The target is a GGDEF domain-containing protein from Candidatus Hydrogenedentes.

Target sequence: MDNAPVPAESDPAHLAETQQALVEHWRVRGTESETLNWELLLETLEERILDLLKNNPNKLLGTLYVLDISERTYNEAMRRDGMEARAHALAEAILRRESQKIETRRRYTPRPPEIEDWIR

Starting nanobody (VHH), numbered sequentially along the chain: QVQLVESGGGSVQAGGSLRLSCAASGSIFSLGNTGWYRQAPGKQRELVAAIRRYGSTNYADFVKGRFTISRDNAKNTVYLQMNSLKPEDTAVYYCKALVRLNPRLFILSLYWGQGTQVTVSS

Here is the predicted structure of the unmutated complex.
Amino acid sequence: MDNAPVPAESDPAHLAETQQALVEHWRVRGTESETLNWELLLETLEERILDLLKNNPNKLLGTLYVLDISERTYNEAMRRDGMEARAHALAEAILRRESQKIETRRRYTPRPPEIEDWIR
Amino acid sequence: QVQLVESGGGSVQAGGSLRLSCAASGSIFSLGNTGWYRQAPGKQRELVAAIRRYGSTNYADFVKGRFTISRDNAKNTVYLQMNSLKPEDTAVYYCKALVRLNPRLFILSLYWGQGTQVTVSS
Repeated sequence: MDNAPVPAESDPAHLAETQQALVEHWRVRGTESETLNWELLLETLEERILDLLKNNPNKLLGTLYVLDISERTYNEAMRRDGMEARAHALAEAILRRESQKIETRRRYTPRPPEIEDWIR
Repeated sequence: QVQLVESGGGSVQAGGSLRLSCAASGSIFSLGNTGWYRQAPGKQRELVAAIRRYGSTNYADFVKGRFTISRDNAKNTVYLQMNSLKPEDTAVYYCKALVRLNPRLFILSLYWGQGTQVTVSS
């Protein structure tokens, strides 16, 4: 029996609010017809971050500043080998921060994704 | 409408190998996270392996090192190399992927392929 609160990453209301923040701040749209999950949000954001890294890095840096994502976090992500891995690391940090801002109203605890979540 | 298309299925003897491919039937911008699933007659469809856009992989426990998922992002194609095949691997194999169609939009849509038959004889 599950006595713990539902993790924010699997709470549908939290996921929907997080998606709306990504639409608003990052101009991404998860138009999945079935189920919104953390990995869908992350992968959609990765596509946008990869585009920004390649084509408009100053806009990326400006938005990271507004979101209060540290230069250290950025620098650690940029140590990854290859642009796609860098985009993934930044997107994960960004998504966690966006979710955290929403979570201050709800107090959920994140947990790691499962293999099936990668392509739901 | 775009469709995922599996290829490389067929019949082999136990111990043999097959390589499955999954690609789109039309123009796409990119293939995202992708998984291979299988369904034997009378059984539920089950995940076999998955691969992220950036190459991280995961496998179902029953694979036990026999199968390898890989991708070629330049060709927007995902592969499943199947070695040491057993009769219990007989099933229809499906790919399922998140796909970005339009380079101007950051939208991912979920697609299934129609499946390819793999038959492993004793």

All structures and outcomes described here are computed predictions, not measurements.

## Variant 1: L110R

In this model, L110R appears to leave the binder far worse at binding the target than the starting design, the first incumbent. Leu110 in CDR3 only grazes target Arg120, yet with arginine no reliable complex is predicted. Repulsion between the two arginines is a possible cause.

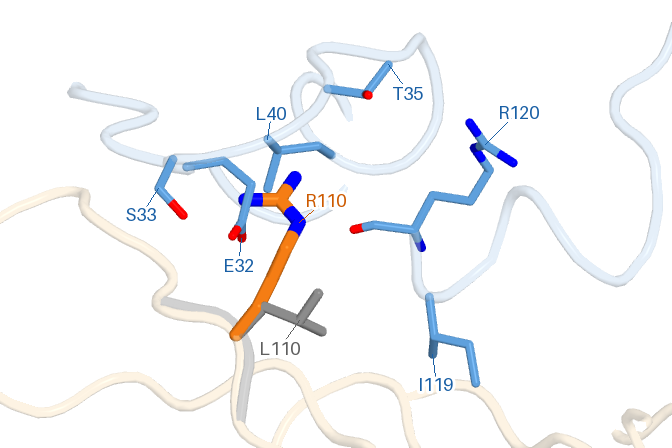
L110R overlaid on the earlier pose near target Ile119 and Arg120, with the old side chain gray, the new one orange and target residues blue. Here and below, any dashes link polar atoms that lie close in one sampled model; some don't hold up in repeat predictions, and the text doesn't count them.

## Variant 2: N33G/L108A

Versus the incumbent, N33G/L108A is predicted to bind far worse. Asn33 in CDR1 hydrogen-bonds to target Glu43 and the backbone of target Trp118, while Leu108 in CDR3 rests against target Glu43 and Thr44. The variant cannot be placed with confidence. Both truncations probably remove support around Glu43, but their effects cannot be separated.

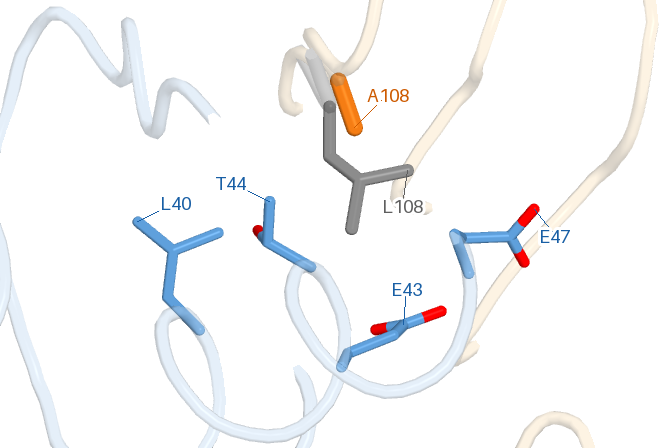
L108A overlaid on the earlier pose, with target Leu40, Glu43 and Thr44.

## Variant 3: I51W/F106P

The predicted effect of I51W/F106P is to weaken binding greatly. Ile51 in CDR2 makes no persistent target contact, whereas Phe106 in CDR3 lies against target Val28, Glu47, Arg48 and Asp51 and pairs backbone to backbone with Arg29. No dependable pose remains. Proline lacks both the aromatic ring and a backbone NH, though a bulky tryptophan could also disturb the nanobody's fold.

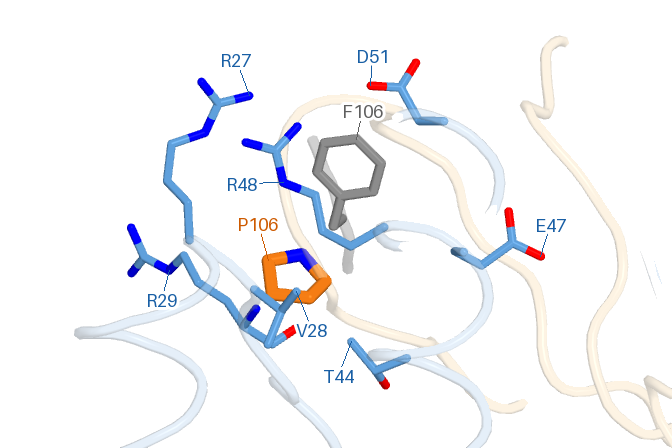
F106P superimposed on the earlier pose, with target Val28, Arg29 and Arg48.

## Variant 4: R53N/L108K

In this model, R53N/L108K appears to make the nanobody a much poorer binder. Arg53 in CDR2 forms a salt bridge with target Glu47, which neutral asparagine cannot reproduce. Lysine introduces a charge where binder Leu108 fits against target Glu43 and Thr44. Either change could explain why the variant has no well-defined pose.

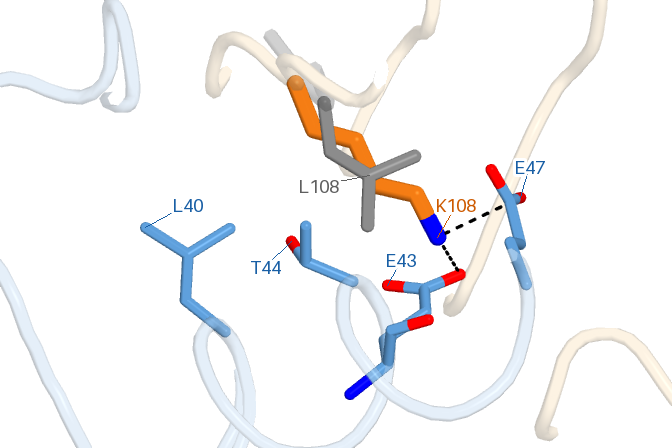
L108K beside target Glu43, Thr44 and Glu47.

## Variant 5: I107F

Relative to the incumbent, I107F is expected to bind much worse. Ile107 in CDR3 leans on target Arg29, and with phenylalanine the binding mode becomes uncertain. Both residues are hydrophobic, so the ring's size or shape is the likelier problem.

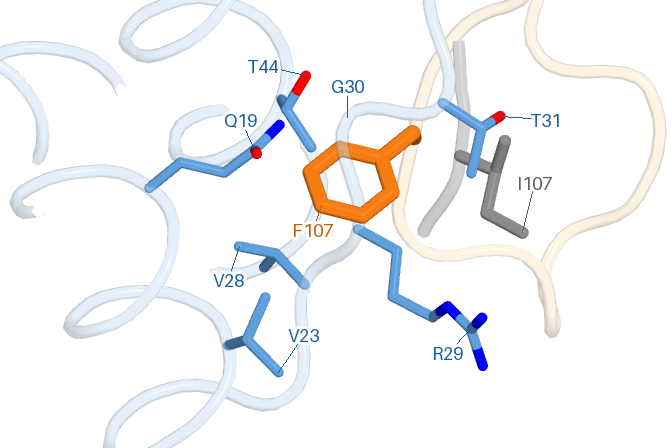
I107F overlaid on the earlier pose, with target Arg29, Gly30 and Thr31.

## Variant 6: R53F

What R53F does to predicted binding is weaken it sharply. Phenylalanine cannot replace the salt bridge from binder Arg53 to target Glu47, and no convincing complex emerges. This single mutation suggests that the position needs arginine's charge or hydrogen bonding, and that bulk alone is insufficient.

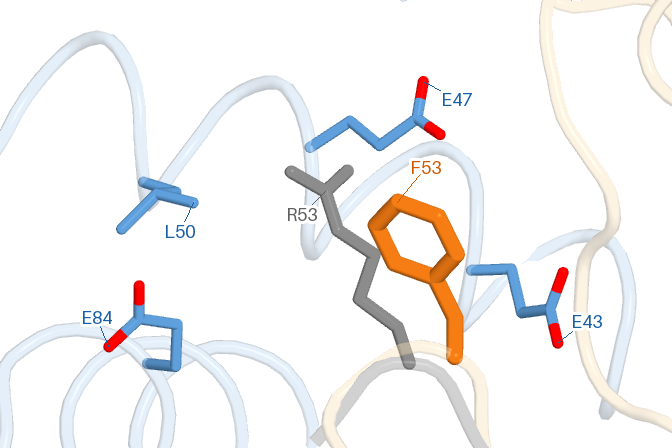
R53F near target Glu47, Leu50 and Glu84.

## Variant 7: L110E

In this model, L110E appears to leave the binder worse at engaging the target. Leucine's marginal contact with target Arg120 gives way to an unresolved pose. Because both charges are disfavored at binder position 110, repulsion from Arg120 cannot be the whole explanation. Leucine's nonpolar character may matter more than its sparse contacts imply.

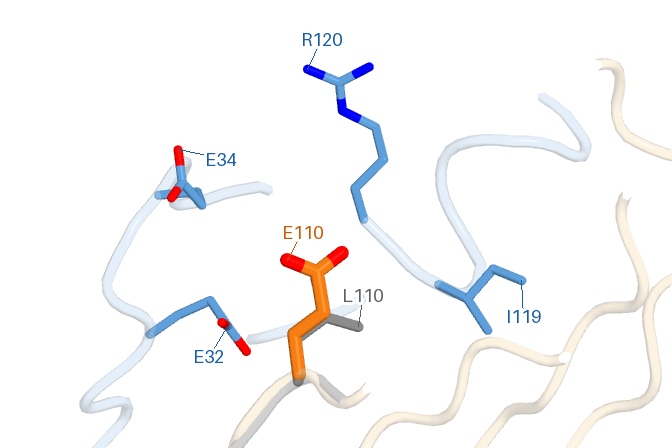
L110E superimposed on the earlier pose, with target Glu32, Glu34 and Arg120.

## Variant 8: I107E/L108V

Versus the incumbent, I107E/L108V is predicted to bind worse. Binder Ile107 and Leu108 contact target Arg29 and the Glu43/Thr44 pair, respectively. Glutamate could in principle pair with Arg29, but there is no reliable pose to support this. Lost nonpolar packing at 107 or valine's shorter reach at 108 may be responsible.

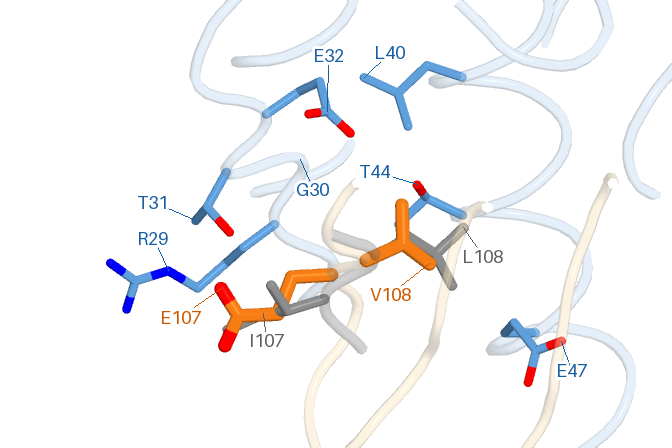
I107E/L108V overlaid on the earlier pose, with target Arg29, Thr31 and Thr44.

## Variant 9: T34D/R52T

The computed effect of T34D/R52T is a large loss of binding. Thr34 in CDR1 only brushes target Ile119, but Arg52 in CDR2 forms a salt bridge with target Glu39, hydrogen-bonds to His88 and lies against Trp118. The variant's placement is uncertain. Threonine is probably too short to replace arginine, and the added aspartate may also suit this acidic surface poorly.

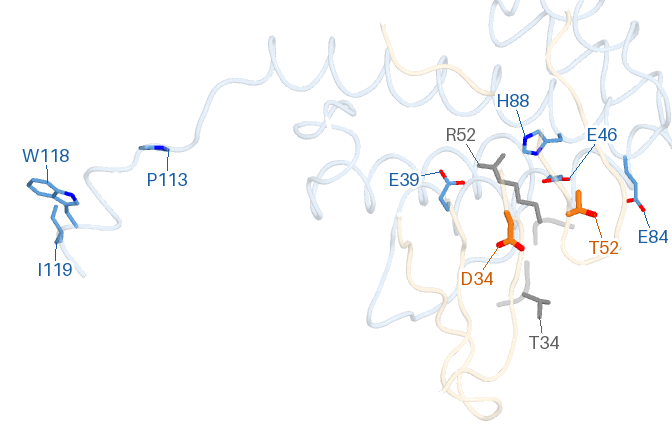
T34D/R52T with target Glu39, His88, Trp118 and Ile119.

## Variant 10: F106D

In this model, F106D appears to leave the nanobody far less able to bind. A small carboxylate replaces the ring that spans target Val28, Glu47, Arg48 and Asp51, and no trustworthy pose results. Lost packing is a plausible cause, perhaps compounded by repulsion from the two acidic residues.

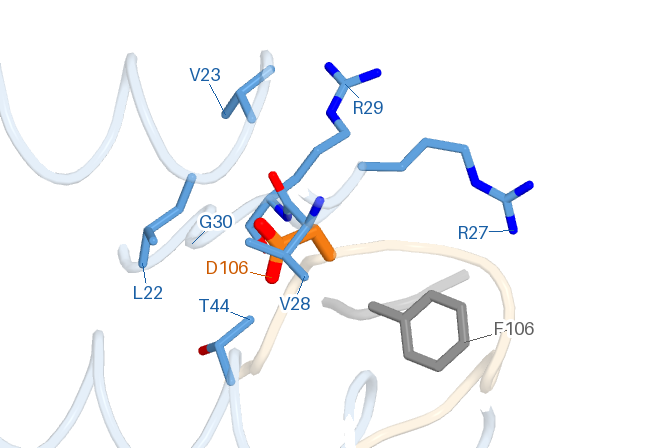
F106D overlaid on the earlier pose, with target Arg27, Val28 and Arg29.

## Variant 11: I107V

Against the incumbent, still the starting design, I107V is predicted to bind better. Valine keeps isoleucine's contact with target Arg29, so the contacts at this position do not explain the gain. Taken with I107F, the result suggests a preference for a compact aliphatic side chain. I107V is carried forward.

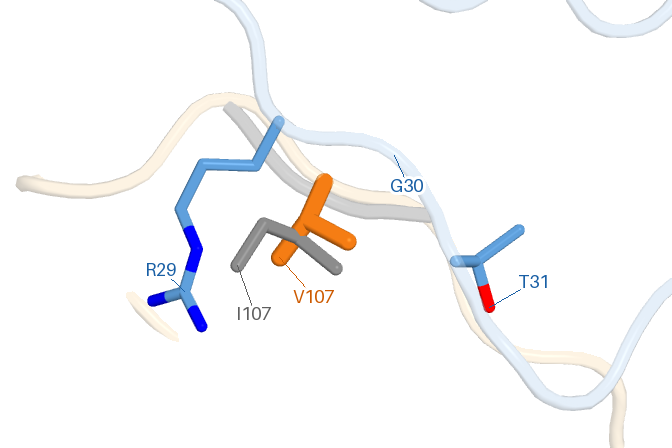
I107V beside target Arg29, Gly30 and Thr31.

## Variant 12: L98V/L110R

What L98V/L110R does to modelled binding is weaken it severely. In the incumbent, Leu98 in CDR3 sits against target Leu40 and Glu43, and binder Leu110 now contacts target Glu34, including through a backbone hydrogen bond. The variant has no clear binding mode. L110R is already damaging alone in the starting design, so the loss cannot be assigned to valine.

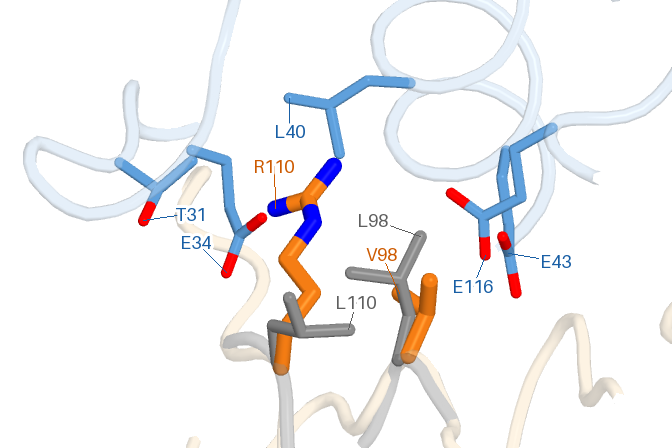
L98V/L110R superimposed on the earlier pose, with target Glu34, Leu40 and Glu43.

## Variant 13: L98N

In this model, L98N appears to leave the binder far worse at binding the target. Leucine's packing against target Leu40 and Glu43 gives way to an ill-defined complex. In this sequence background, the polar amide apparently fails to compensate for the lost nonpolar contact.

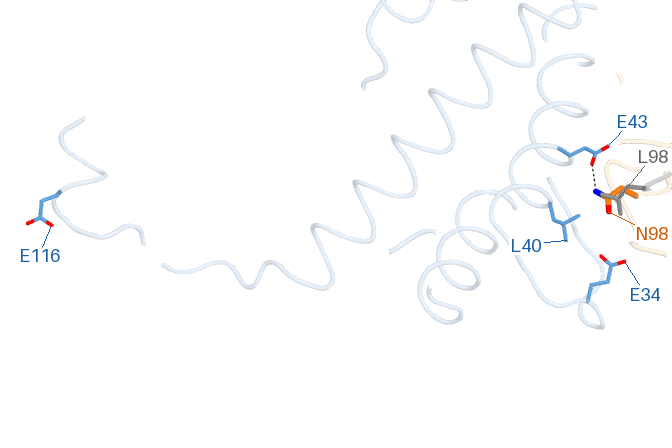
L98N near target Glu34, Leu40 and Glu43.

## Variant 14: N33H

Versus the incumbent, N33H is expected to bind better. Histidine retains the backbone hydrogen bond and packing with target Glu43 but gives up asparagine's additional hydrogen bond to it. Binder Arg52 meanwhile gains a salt bridge to the same glutamate, which may more than repay the loss. N33H joins I107V in the incumbent.

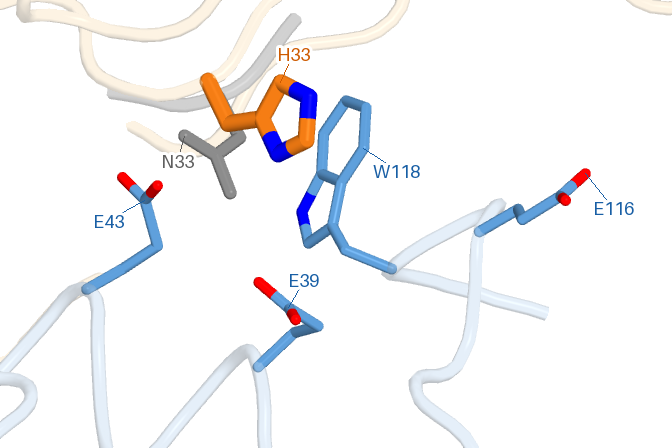
N33H with target Glu39, Glu43 and Trp118.

## Variant 15: F29Y/L98N

The predicted effect of F29Y/L98N is to strengthen binding. Position 29 in CDR1 has no persistent target contact with either ring. Binder Asn98 stays against target Leu40 and hydrogen-bonds to Glu39 and Glu43, as leucine's side chain cannot.

The pose also shifts. Binder Leu108 and Ser109 gain hydrogen bonds to target Thr31, and binder Ser30 loses one to target Glu47. Binder Arg52 settles against target His88 and loses its salt bridges to Glu39 and Glu43. The contrast with variant 13 suggests that Asn98 depends on binder His33, Tyr29 or both. Both mutations are carried forward.

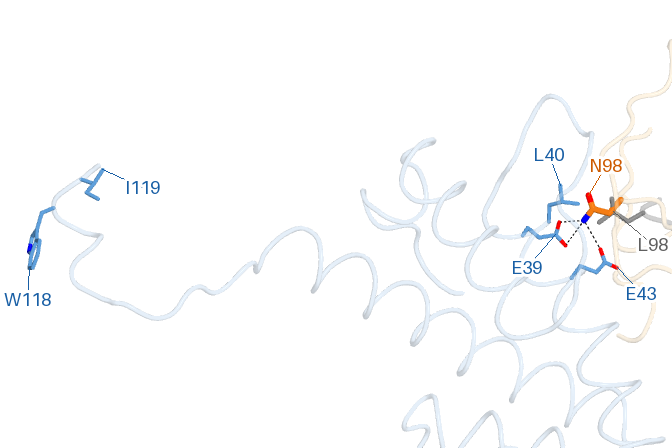
L98N with target Glu39, Leu40 and Glu43.

## Variant 16: G32I/Y54E

In this model, G32I/Y54E appears to make the nanobody a far weaker binder. Gly32 in CDR1 scarcely reaches target Glu43, whereas isoleucine contacts both Glu43 and Glu47. Tyr54 in CDR2 hydrogen-bonds to target Glu47 and rests on Leu50 and Glu84, while its replacement contacts only Glu84 and His88.

Binder His33 trades its backbone hydrogen bond to target Glu43 for other contacts with that residue, and binder Asn98 and Leu108 lose hydrogen bonds to target Glu39 and Thr31, respectively. Crowding at 32 and charge repulsion at 54 are both plausible, but neither is isolated.

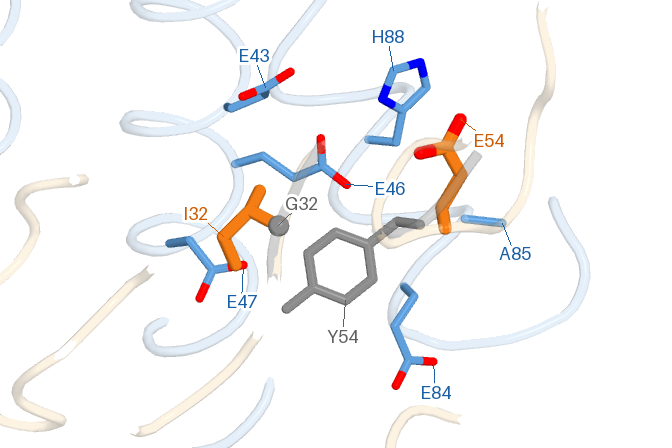
G32I/Y54E with the old binder overlaid on the new pose, near target Glu43, Glu47, Glu84 and His88.

## Variant 17: L108Q

Compared with the incumbent, L108Q is predicted to bind far worse. Binder Leu108 fits against target Glu43 and Thr44 and makes a backbone hydrogen bond to Thr31, whereas the glutamine variant cannot be placed reliably. A need for leucine's shape and nonpolar character would also fit the losses with alanine, lysine and valine, although each of those accompanies another mutation.

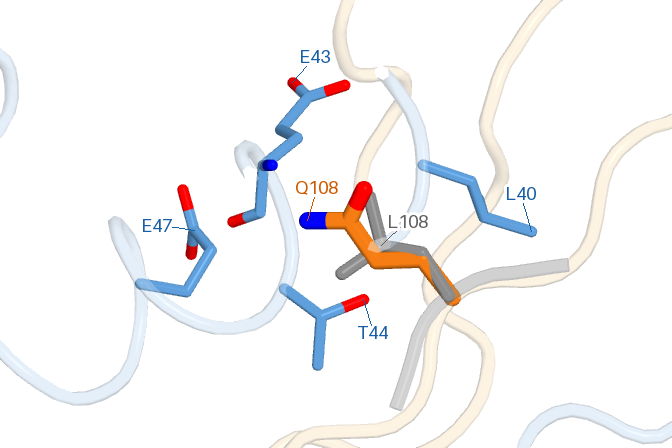
L108Q overlaid on the earlier pose, with target Leu40, Glu43 and Thr44.

## Variant 18: N98L

What N98L does to computed binding is weaken it. Leucine contacts target Leu40 and Glu43 but forfeits asparagine's hydrogen bonds to Glu39 and Glu43. Binder Leu110 also loses a backbone hydrogen bond to target Ser33. This reversion isolates a benefit of Asn98 in the presence of binder Tyr29 and His33, probably from its polar contacts, and asparagine is retained.

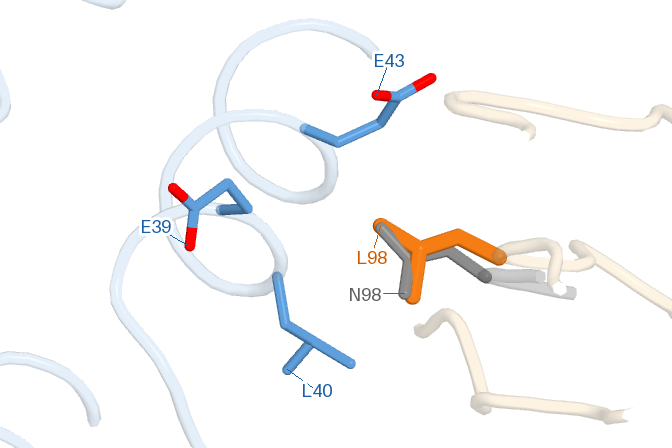
N98L beside target Glu39, Leu40 and Glu43.

## Final design and target preferences

The best design is variant 15, which carries F29Y/N33H/L98N/I107V. Its interface is confidently modelled, and it is predicted to bind far better than the starting nanobody.

Final sequence: QVQLVESGGGSVQAGGSLRLSCAASGSIYSLGHTGWYRQAPGKQRELVAAIRRYGSTNYADFVKGRFTISRDNAKNTVYLQMNSLKPEDTAVYYCKANVRLNPRLFVLSLYWGQGTQVTVSS

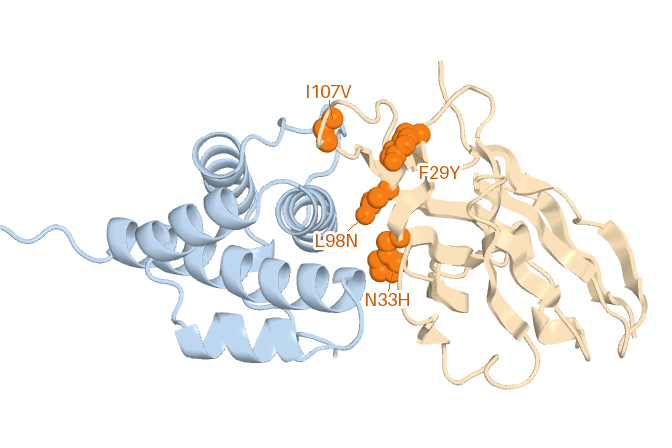
The whole final complex, with the target pale blue, the binder pale orange and the F29Y/N33H/L98N/I107V side chains as orange spheres.

The predictions favor hydrogen-bond donors and positive charges facing the target's acidic helical surface. Binder His33 and Asn98 engage target Glu39 and Glu43, although asparagine is favored only in the background containing His33 and Tyr29. Target Glu47 takes salt bridges from binder Arg53 and Arg100 and a hydrogen bond from Tyr54, while binder Arg52 rests on target His88. Of these four binder residues, only Arg53 is tested alone.

Along CDR3, the predictions favor closely fitting nonpolar side chains: an aromatic ring at 106, compact valine at 107, and leucines at 108 and 110. These may also position the binder's backbone for its hydrogen bonds to target loop residues Arg29, Thr31 and Ser33.

Single mutations argue against an aromatic ring at binder position 53 or 107, an acid at 106, a polar amide at 108 and either charge at 110. Paired mutations suggest, less firmly, avoiding bulk at 32 and new acids at 34 or 54.